# Edits to a nanobody against vitellogenin from Neoheterodontei

Target, vitellogenin (possibly one domain of it): MAREFIAVNVWSKGLDQGVGNLFQSSLLNFPLDFTTLVKLSTALASANSSSASKVLELWSELPRYTEYLDRNSSQDIRPVQDDLIWQLTRDKTPYSAGDFRIPSGVYGQLITTGRKGELEVPIIQWEVPYNGWELLKGEIQELLYQVAKGAGMVSPVQIQRVTDVTLFVRAVCRSQPGAAEGLADIVSLLYMVIQR
Starting binder, a nanobody: QVQLQESGGGLVQAGGSLRLSCAASGSVSNIFRLDWDRQAPGKQRELVATILRSKLIIYADSVKGRFTISRDNAKNTVYLQMNSLKPEDTAVYYCNAKASEDGKDVDDYWGQGTQVTVSS

Predicted complex (target, then binder):
Amino acid sequence: MAREFIAVNVWSKGLDQGVGNLFQSSLLNFPLDFTTLVKLSTALASANSSSASKVLELWSELPRYTEYLDRNSSQDIRPVQDDLIWQLTRDKTPYSAGDFRIPSGVYGQLITTGRKGELEVPIIQWEVPYNGWELLKGEIQELLYQVAKGAGMVSPVQIQRVTDVTLFVRAVCRSQPGAAEGLADIVSLLYMVIQR
Amino acid sequence: QVQLQESGGGLVQAGGSLRLSCAASGSVSNIFRLDWDRQAPGKQRELVATILRSKLIIYADSVKGRFTISRDNAKNTVYLQMNSLKPEDTAVYYCNAKASEDGKDVDDYWGQGTQVTVSS
């Protein structure tokens, strides 16, 4: 199958080349390349049980919380080492929903080659005390909040994100039910909200 | 709970080398940051080196180029290779682990310390 061929290619070549590098980069840049990350994760998790196990392991270990460095976020950071390592000086709450916060004192790596649309905008990859599943839950909860708040209008982009997340969570639940237990409930609620 | 045990300290001549070890046990899966700190008599504790879950490494300016932090995940052990030692490096060296069970609260765990003494 095409998915099994892609999975064999990714795992045999490693994560520093080709599609494997795209997957690893999208994990590290969580949530900036969210669509790419989720679609690749779904494809790899659906290929076979060995590939699914590797996807689950990488989601546990690799994601950071990555954000564009803008005027507001630059007020609460200070340099630590060269131009590359910065430290957060105040707690950050990037989401309106849930308990997700980035505590003061965490370190982040500044990447000067980030892009936001056509503009080159630096990004910071924060070394947060969350595993990738906790990060995904935060992103899903924020998506639910935004969809529920949006004055009854759901954009095509939001519909696509809900679809992508639903497929990924279902693939994870088929492979390892305990890994995404709380996520399945939130995704079901998201689906109900967009049906209106 | 995380328990940390340092070893490898001792007395060494200036210019010499030592390798410190910090073995972690207990709930080690929640550790996202491992530090070496040091405290000389009458001075405040200072950060020497940090290794993060991502393998990102941070050194204090005073040790950069002379000290190397590394990690053996299979043994849950972090190392500090200290080369070109100076009398100013004399201190008790502490291992510190930062961990989080839920992602909400960060817990600090400290070892008992190991003495490093660098003679002229």
């Amino acid at each position: 199958m095409a998915r099994e061929f892609i999975a064999v290619n990714v795992w045999s070549k490693g994560l520093d080349q080709g599609v494997g590098n795209l997957f690893q980069s999208s994990l590290l840049n969580f949530p900036l390349d969210f669509t790419t990350l989720v679609k690749l994760s779904t494809a790899l998790a659906s290929a076979n049980s060995s590939s699914a196990s590797k996807v689950l392991e990488l989601w546990s270990e690799l994601p950071r919380y990555t954000e564009y460095l803008d005027r507001n976020s630059s007020q609460d950071i200070r340099p630590v080492q060269d131009d590359l390592i910065w430290q957060l000086t105040r707690d950050k709450t990037p989401y309106s929903a849930g308990d997700f916060r980035i505590p003061s004192g965490v370190y982040g790596q500044l990447i000067t080659t980030g892009r936001k649309g056509e503009l080159e905008v630096p990004i910071i990859q924060w070394e947060v005390p969350y595993n990738g599943w906790e990060l995904l839950k935060g992103e899903i909860q924020e998506l639910l909040y935004q969809v529920a708040k949006g004055a009854g209008m759901v954009s095509p982009v939001q519909i696509q994100r809900v679809t992508d997340v639903t497929l990924f969570v279902r693939a994870v639940c088929r492979s390892q039910p305990g890994a995404a237990e709380g996520l399945a409930d939130i995704v079901s609620l998201l689906y109900m909200v967009i049906q209106r | 709970q995380v328990q940390l045990q340092e070893s490898g300290g001792g007395l060494v001549q200036a210019g010499g080398s030592l390798r410190l070890s910090c073995a972690a046990s207990g709930s080690v899966s929640n550790i996202f940051r491992l530090d070496w700190d040091r405290q000389a008599p009458g001075k405040q504790r200072e950060l020497v080196a940090t290794i993060l879950r991502s393998k990102l490494i941070i050194y204090a300016d005073s040790v950069k180029g002379r000290f190397t932090i590394s990690r053996d995940n299979a043994k849950n052990t972090v190392y500090l290779q200290m080369n070109s030692l100076k009398p100013e490096d004399t201190a008790v060296y502490y291992c510190n682990a930062k961990a989080s069970e839920d992602g909400k609260d960060v817990d600090d765990y400290w070892g008992q310390g190991t003495q490093v003494t660098v003679s002229s």

## The site

Residue numbers run sequentially along each chain as shown, so the binder's do not follow an antibody numbering scheme. All structures here are computed models, and the effects on binding are estimates from them that no experiment has tested.

The modelled site on the target combines strand residues (Q81, I85, Y107), loop residues (D99, E127, P129, Y130) and a nearby helix carrying E134 and K137. It therefore offers greasy and aromatic surface beside charged groups of both signs.

In the starting model, the binder's CDR1 places F32 on P129 and R33 on Y107. In CDR2, L52 lies against Y107 and E127, L56 against I85, and I58 against I85 and Y107. S54 hydrogen-bonds to E127, while the backbones of I57 and Y59 bond to Q81. In CDR3, the G103 backbone bonds to Y130, K104 pairs with D99, and V106 rests on P129. Framework residue K64 forms a salt bridge with D82.

## S100→A with G103→F

Both edits fall in CDR3. In the starting design, S100 makes only slight contact with target P129, and G103, which has no side chain, offers its backbone to Y130.

Given S100→A and G103→F, the variant is expected to surpass the running best in binding the target, and both edits are carried forward. A100 now rests against P129. F103 covers D99, F100, Y130 and E134, and its backbone bonds to R101. Elsewhere, the R53 side chain bonds to the backbone of Y130, and the D102 backbone bonds to E134, although those two acids sit close together. The large aromatic surface of F103 probably helps, but the edits came together and their shares cannot be separated.

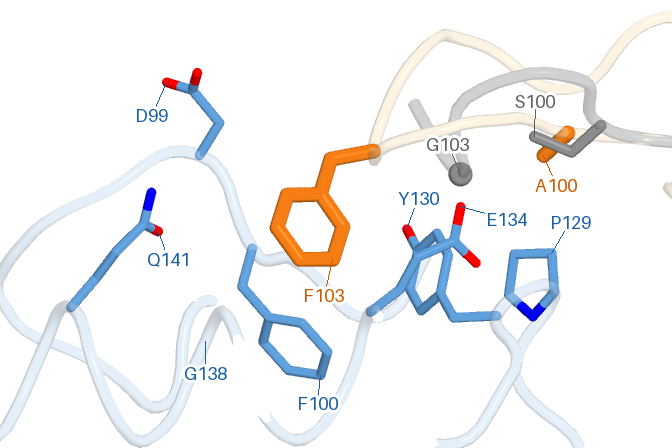
S100→A and G103→F near target residues D99, F100, P129, Y130 and E134, with the old side chains in gray, the new ones in orange and the target's residues in blue. Only one of the repeated predictions is pictured each time, with dashes for its possible hydrogen bonds; some don't hold up in repeat predictions, and the text doesn't count them.

## F32→L

F32, in CDR1, lies against target P129. The edit replaces its aromatic ring with a smaller, branched aliphatic chain.

If the binder is given F32→L, it will likely bind the target far worse, so F32 stays. The model gives no trustworthy placement for L32, so its contacts cannot be read. One inference is that leucine cannot replace the ring's flat surface against the proline.

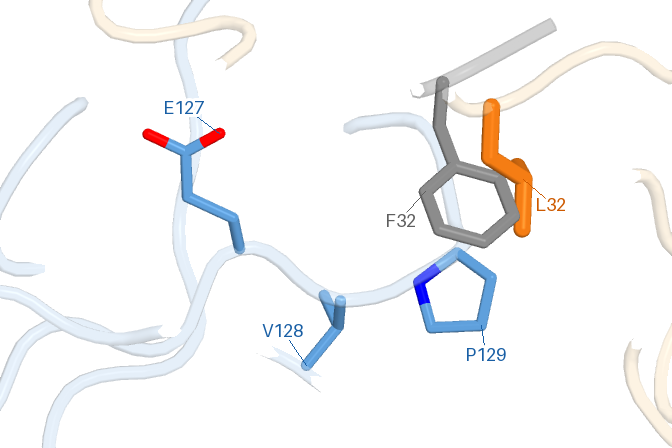
F32→L beside target residues E127, V128 and P129.

## D102→F

D102, in CDR3, forms a salt bridge with target K137. Its backbone bonds to E134, whose negative charge lies close to its own.

The binder bearing D102→F is predicted to stick to the target worse than the running best, and the edit is dropped. F102 keeps the backbone bond and lies against E134 and K137, while neighboring F103 loses its contact with E134. The likely cost is the negative charge that paired with K137, which phenylalanine cannot supply.

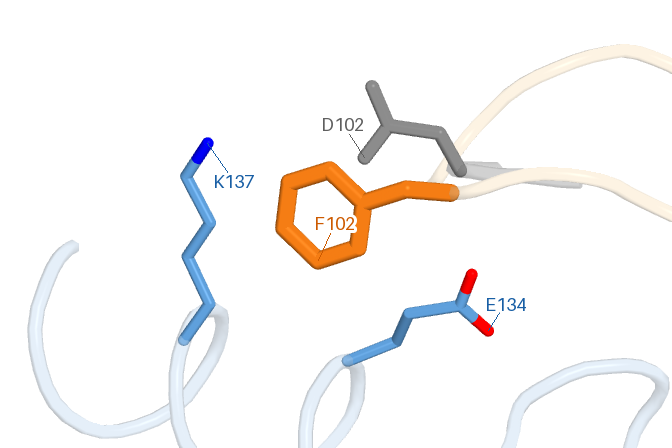
D102→F beside target residues E134 and K137.

## R33→Q

R33, in CDR1, lies against target Y107. The edit removes a positive charge but keeps a polar side chain.

Given R33→Q, the variant is expected to surpass the running best in binding the target, and Q33 is carried forward. Q33 still covers Y107. K64 regains a salt bridge with D82, while I58 loses contact with V80. The arginine had no acidic partner in the model, so shedding an unpaired charge may help, though the contacts alone do not settle it.

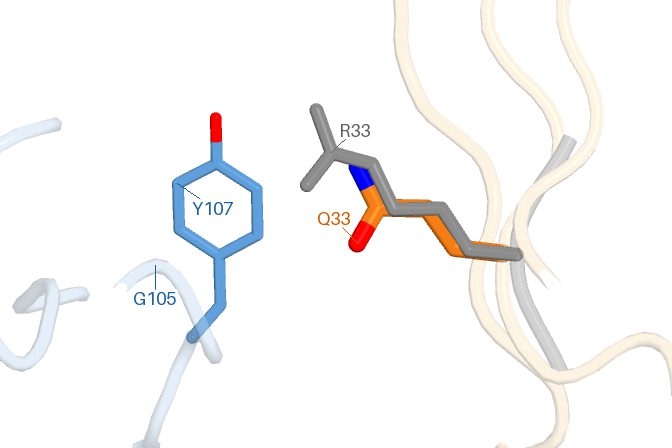
R33→Q near target residues G105 and Y107.

## N30→R

N30, also in CDR1, has no steady contact with the target. The edit introduces a long, positively charged side chain.

If the binder is given N30→R, it will likely bind the target better, and R30 joins the running best. The new side chain forms a salt bridge with E134. Opposite charges offer a simple explanation: arginine gives this acidic residue a partner that asparagine could not.

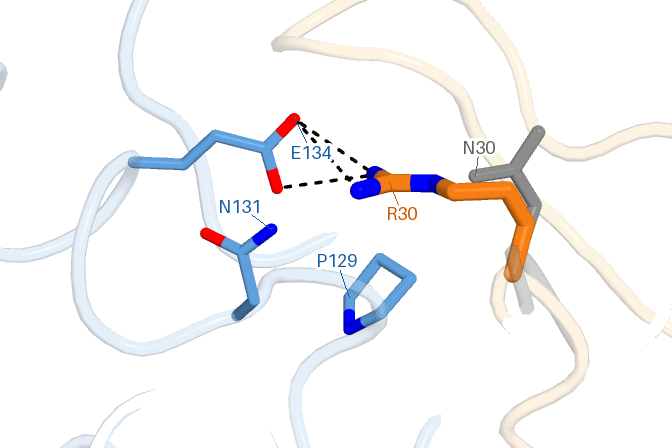
N30→R near target residues P129, N131 and E134.

## K55→G

K55, in CDR2, has no steady target contact. Glycine removes its whole side chain.

The binder bearing K55→G is predicted to stick to the target about as well as the running best, which remains unchanged. G55 also touches nothing steadily. With no contact to lose, a neutral result is unsurprising.

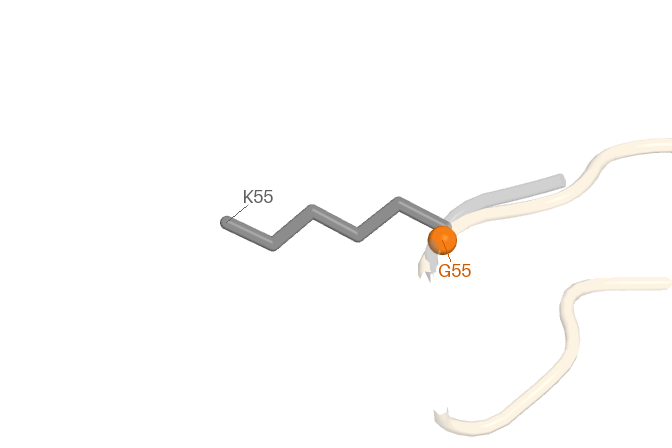
K55→G in CDR2, with no target residue close enough to be drawn.

## L34→M

L34 sits in CDR1 without steady contact with the target. The edit exchanges one hydrophobic side chain for another.

Given L34→M, the variant is expected to roughly equal the running best in binding the target, and L34 is retained. M34 makes no steady contact either, so the interface offers little reason for a change.

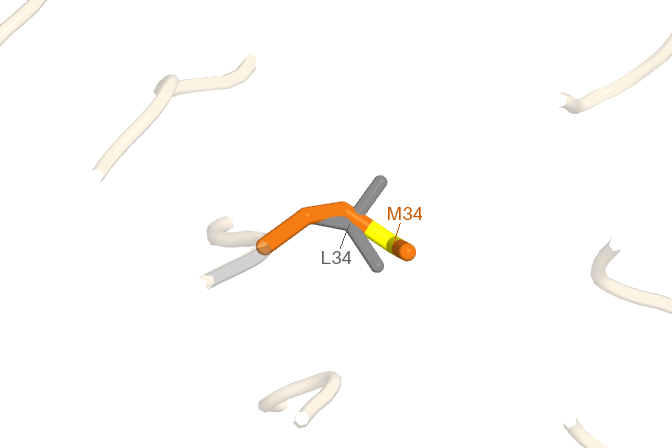
L34→M in CDR1, with no target residue close enough to be drawn.

## L56→P

L56, in CDR2, lies against target I85, one hydrophobic side chain on another. Proline is smaller and more rigid.

If the binder is given L56→P, it will likely bind the target worse, so the running best keeps L56. P56 has no steady target contact. Losing the hydrophobic cover over I85 is the probable cause.

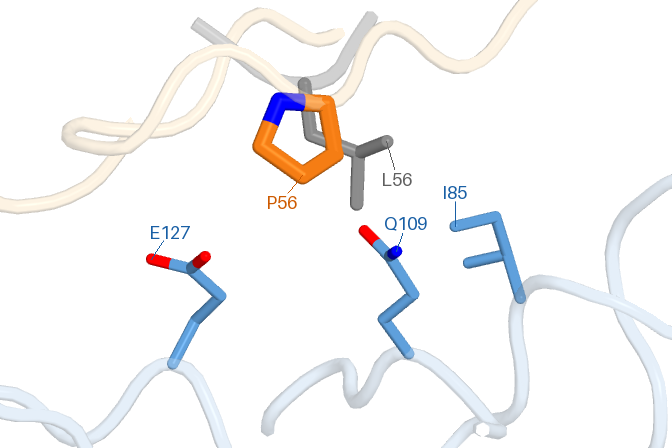
L56→P near target residues I85, Q109 and E127.

## I58→V

I58, in CDR2, covers target residues I85 and Y107. Valine has a similar shape but is one carbon shorter.

The binder bearing I58→V is predicted to stick to the target about as well as the running best, which keeps I58. V58 touches the same two residues, T50 gains contact with Y107, and L56 gains contact with E127. The smaller side chain apparently still provides enough hydrophobic surface.

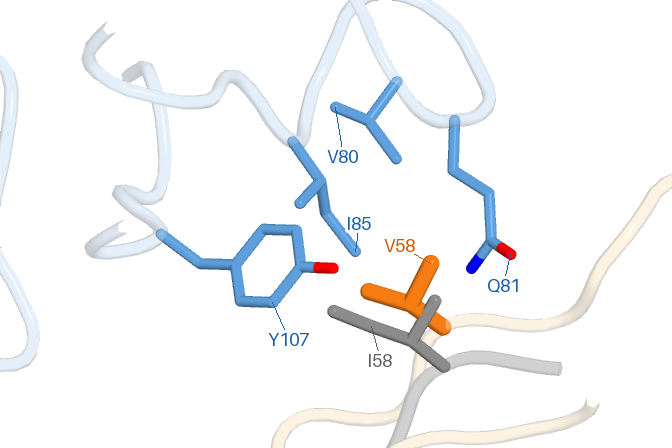
I58→V near target residues V80, Q81, I85 and Y107.

## D102→E

At D102, the salt bridge with target K137 and the backbone bond to E134 are both present in the running best. This edit keeps the negative charge and lengthens the side chain.

Given D102→E, the variant is expected to roughly equal the running best in binding the target, and D102 stays. E102 keeps the salt bridge and lies against E134, still with like charges close together, but the backbone bond is gone. Preserving the charge opposite K137 may explain why this edit fares better than phenylalanine.

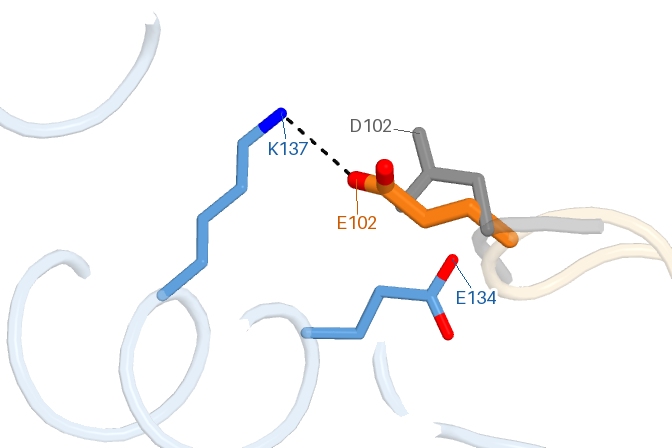
D102→E beside target residues E134 and K137.

## R53→I

R53, in CDR2, rests on target P63, and its side chain bonds to the backbone of Y130. Isoleucine is hydrophobic and uncharged.

If the binder is given R53→I, it will likely bind the target worse, so R53 is retained. I53 only grazes L62 and E127, although the R30 side chain gains a bond to the backbone of P129. Isoleucine's side chain cannot hydrogen-bond, which probably accounts for some of the loss.

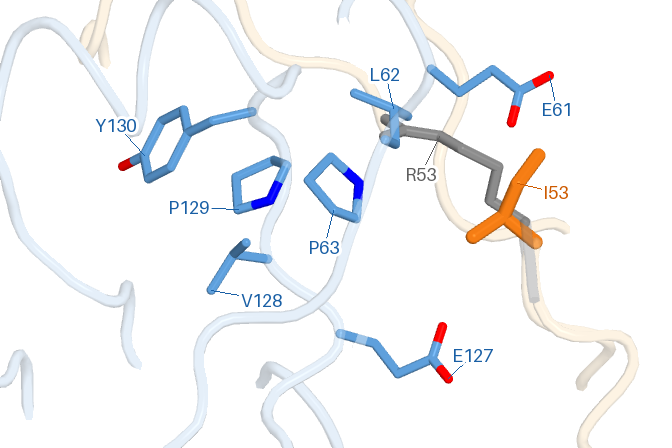
R53→I near target residues L62, P63, E127 and Y130.

## R53→N

The same R53, with its contacts to target P63 and the Y130 backbone, is now exchanged for a shorter polar residue.

The binder bearing R53→N is predicted to stick to the target about as well as the running best, which keeps R53. The N53 side chain bonds to the backbone of L62. R30 also bonds to the backbone of P129, while S54 rests on R64 and bonds through its own backbone to E127. A polar side chain, even a short one, seems able to serve here.

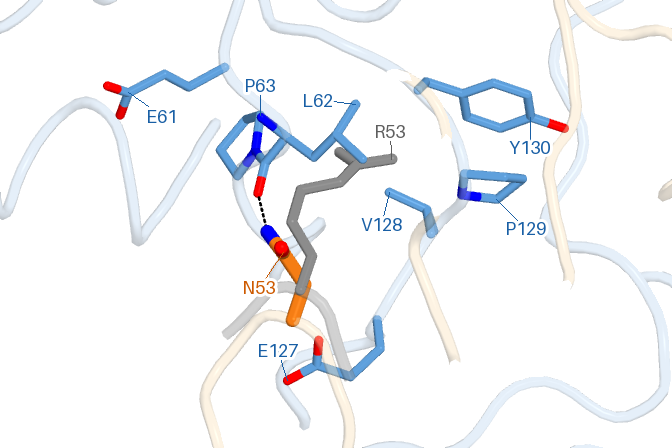
R53→N near target residues L62, P63, E127 and Y130.

## E101→I with D105→T

Both edits remove negative charge from CDR3. E101 only brushes target E134, whereas D105 forms a salt bridge with R101.

Given E101→I and D105→T, the variant is expected to fall short of the running best in binding the target, and neither edit is kept. I101 and T105 make no steady contact. D102 also loses its links to E134 and K137, while the F103 backbone gains a bond to Y130 and R53 comes near the like charge of R64. The lost D105 salt bridge is a plausible cause, but the paired edits prevent a firm assignment.

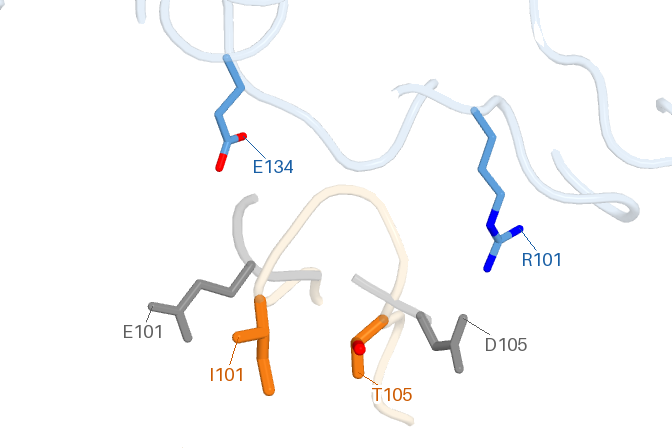
E101→I and D105→T near target residues R101 and E134.

## F32→M

F32 again starts against target P129. Methionine is long, flexible and hydrophobic, but not aromatic.

If the binder is given F32→M, it will likely bind the target far worse, so F32 remains. M32 still rests on P129, and V106 joins it there. However, L56 loses I85, and D102 loses its backbone bond to E134. As with leucine, the missing aromatic ring is the likeliest common factor.

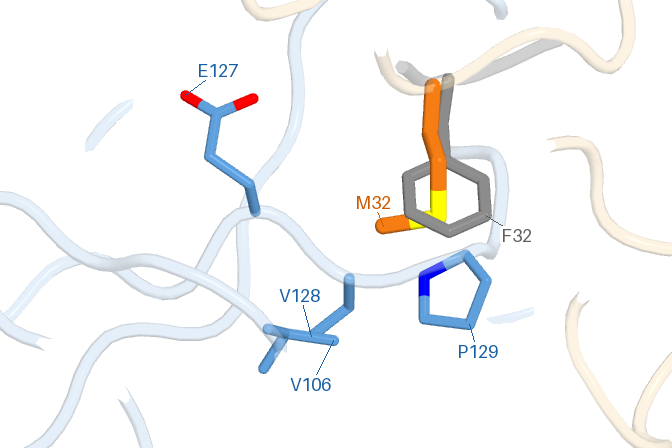
F32→M near target residues E127, V128 and P129.

## L34→M with S54→N

L34 still has no steady target contact. S54, in CDR2, hydrogen-bonds to target residues R64 and E127.

The binder bearing L34→M and S54→N is predicted to stick to the target about as well as the running best, which stays unchanged. M34 remains out of contact, and N54 rests on R64 without the serine's hydrogen bonds. The R53 side chain gains a bond to the V128 backbone but lies near the like charge of R64. These shifts may offset one another.

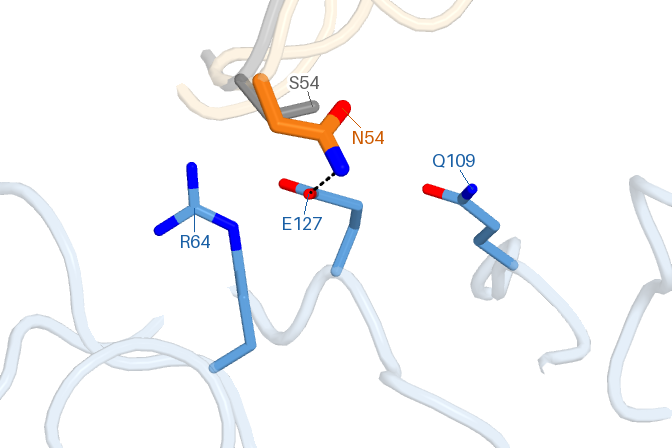
S54→N, from the variant that also carries L34→M, near target residues R64, Q109 and E127.

## F103→Y

F103, in CDR3, covers target residues D99, F100, Y130 and E134. Tyrosine keeps the ring and adds a hydroxyl group.

Given F103→Y, the variant is expected to roughly equal the running best in binding the target, and F103 stays. Y103 covers the same residues, and its side chain bonds to the backbones of E134 and G138. Meanwhile, D102 loses its salt bridge with K137, which may cancel the gain.

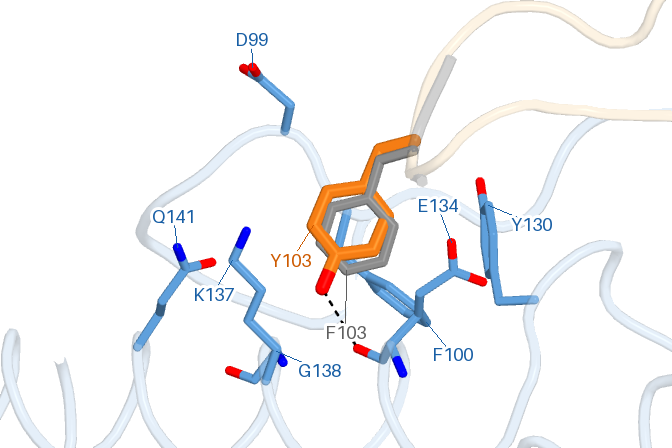
F103→Y near target residues D99, F100, Y130, E134 and G138.

## L52→Y with L56→F

Both edits put aromatic rings into CDR2. L52 lies against target residues Y107 and E127, and L56 against I85.

If the binder is given L52→Y and L56→F, it will likely bind the target far worse, so both leucines stay. Y52 keeps E127 but loses Y107, while F56 covers I85, Q109 and E127. Q33 also leaves Y107, and the I57 backbone loses its bond to Q81. The bulkier rings may disturb the neighboring contacts, though the two edits cannot be judged separately.

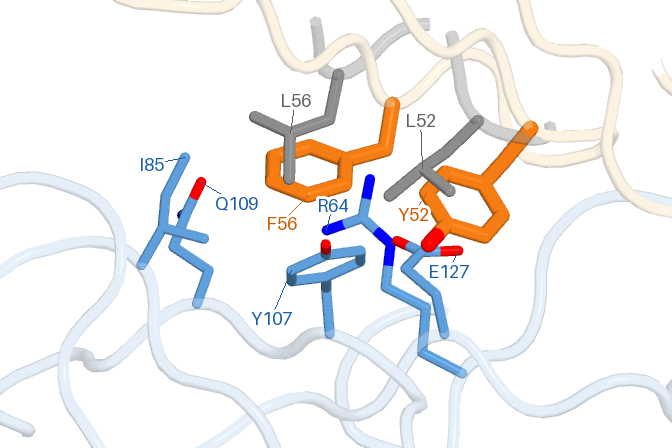
L52→Y and L56→F near target residues I85, Y107, Q109 and E127.

## K104→I with V106→A

In CDR3, K104 makes slight contact with target R101, and V106 lies against P103. One edit removes a charge; the other trims a hydrophobic side chain.

The binder bearing K104→I and V106→A is predicted to stick to the target worse than the running best, and both edits are dropped. The I104 backbone bonds to R101, but A106 has no steady contact. L56 also loses I85, and D102 loses its backbone bond to E134. Reduced hydrophobic contact at 106 may contribute, but the pair leaves its share uncertain.

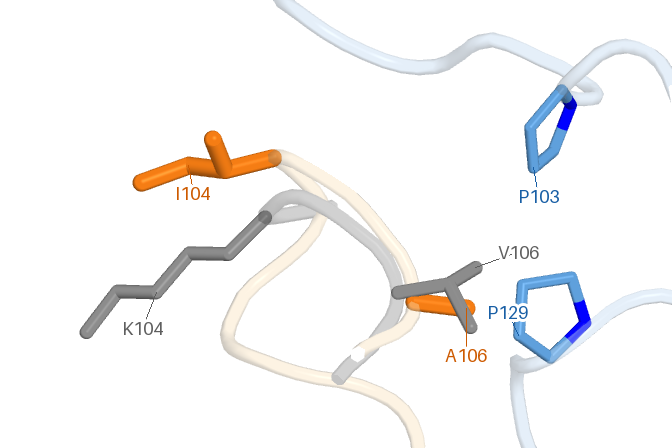
K104→I and V106→A near target residues P103 and P129.

## The overall best

The overall best carries N30→R, R33→Q, S100→A and G103→F, and is predicted to bind far better than the starting design. Its modelled interface is confident.

Overall best binder: QVQLQESGGGLVQAGGSLRLSCAASGSVSRIFQLDWDRQAPGKQRELVATILRSKLIIYADSVKGRFTISRDNAKNTVYLQMNSLKPEDTAVYYCNAKAAEDFKDVDDYWGQGTQVTVSS

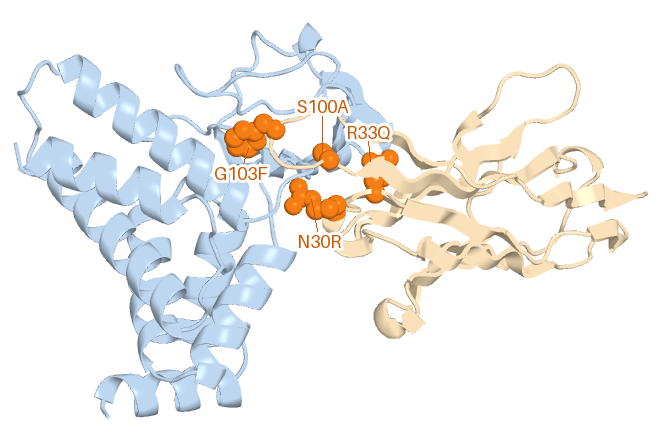
The whole modelled complex, with the target in pale blue, the binder in pale orange and the side chains that differ from the start shown as orange spheres.

## What this target wants from a binder

The predictions favor an aromatic residue at 32, against target P129; leucine and methionine both fare far worse there. At 33, they favor neutral glutamine over arginine beside Y107. At 30, they favor arginine, which can pair with E134.

In CDR2, a hydrophobic residue suits 58, where isoleucine and valine perform alike. Leucine is preferred to proline at 56, over I85. Aromatic residues at 52 and 56 together are best avoided, though either could be to blame. Position 53 appears to need a polar side chain, as arginine and asparagine serve equally while isoleucine does not. Serine at 54 has no clear advantage over asparagine. The backbones of I57 and Y59 bond to Q81, but no edit tests those positions.

In CDR3, phenylalanine or tyrosine suits 103, where a broad ring covers D99, F100, Y130 and E134. An acidic residue is favored at 102, near K137. Keeping D105 opposite R101 and V106 against P103 is sensible, but the evidence comes from paired edits. The benefit of alanine at 100 is likewise unresolved.

Positions 34 and 55 lie outside the contacts and tolerate the changes tried. Overall, the predictions favor hydrophobic cover over I85, Y107 and P129, charges matched to E134 and K137, and no trade of a working contact for bulk alone.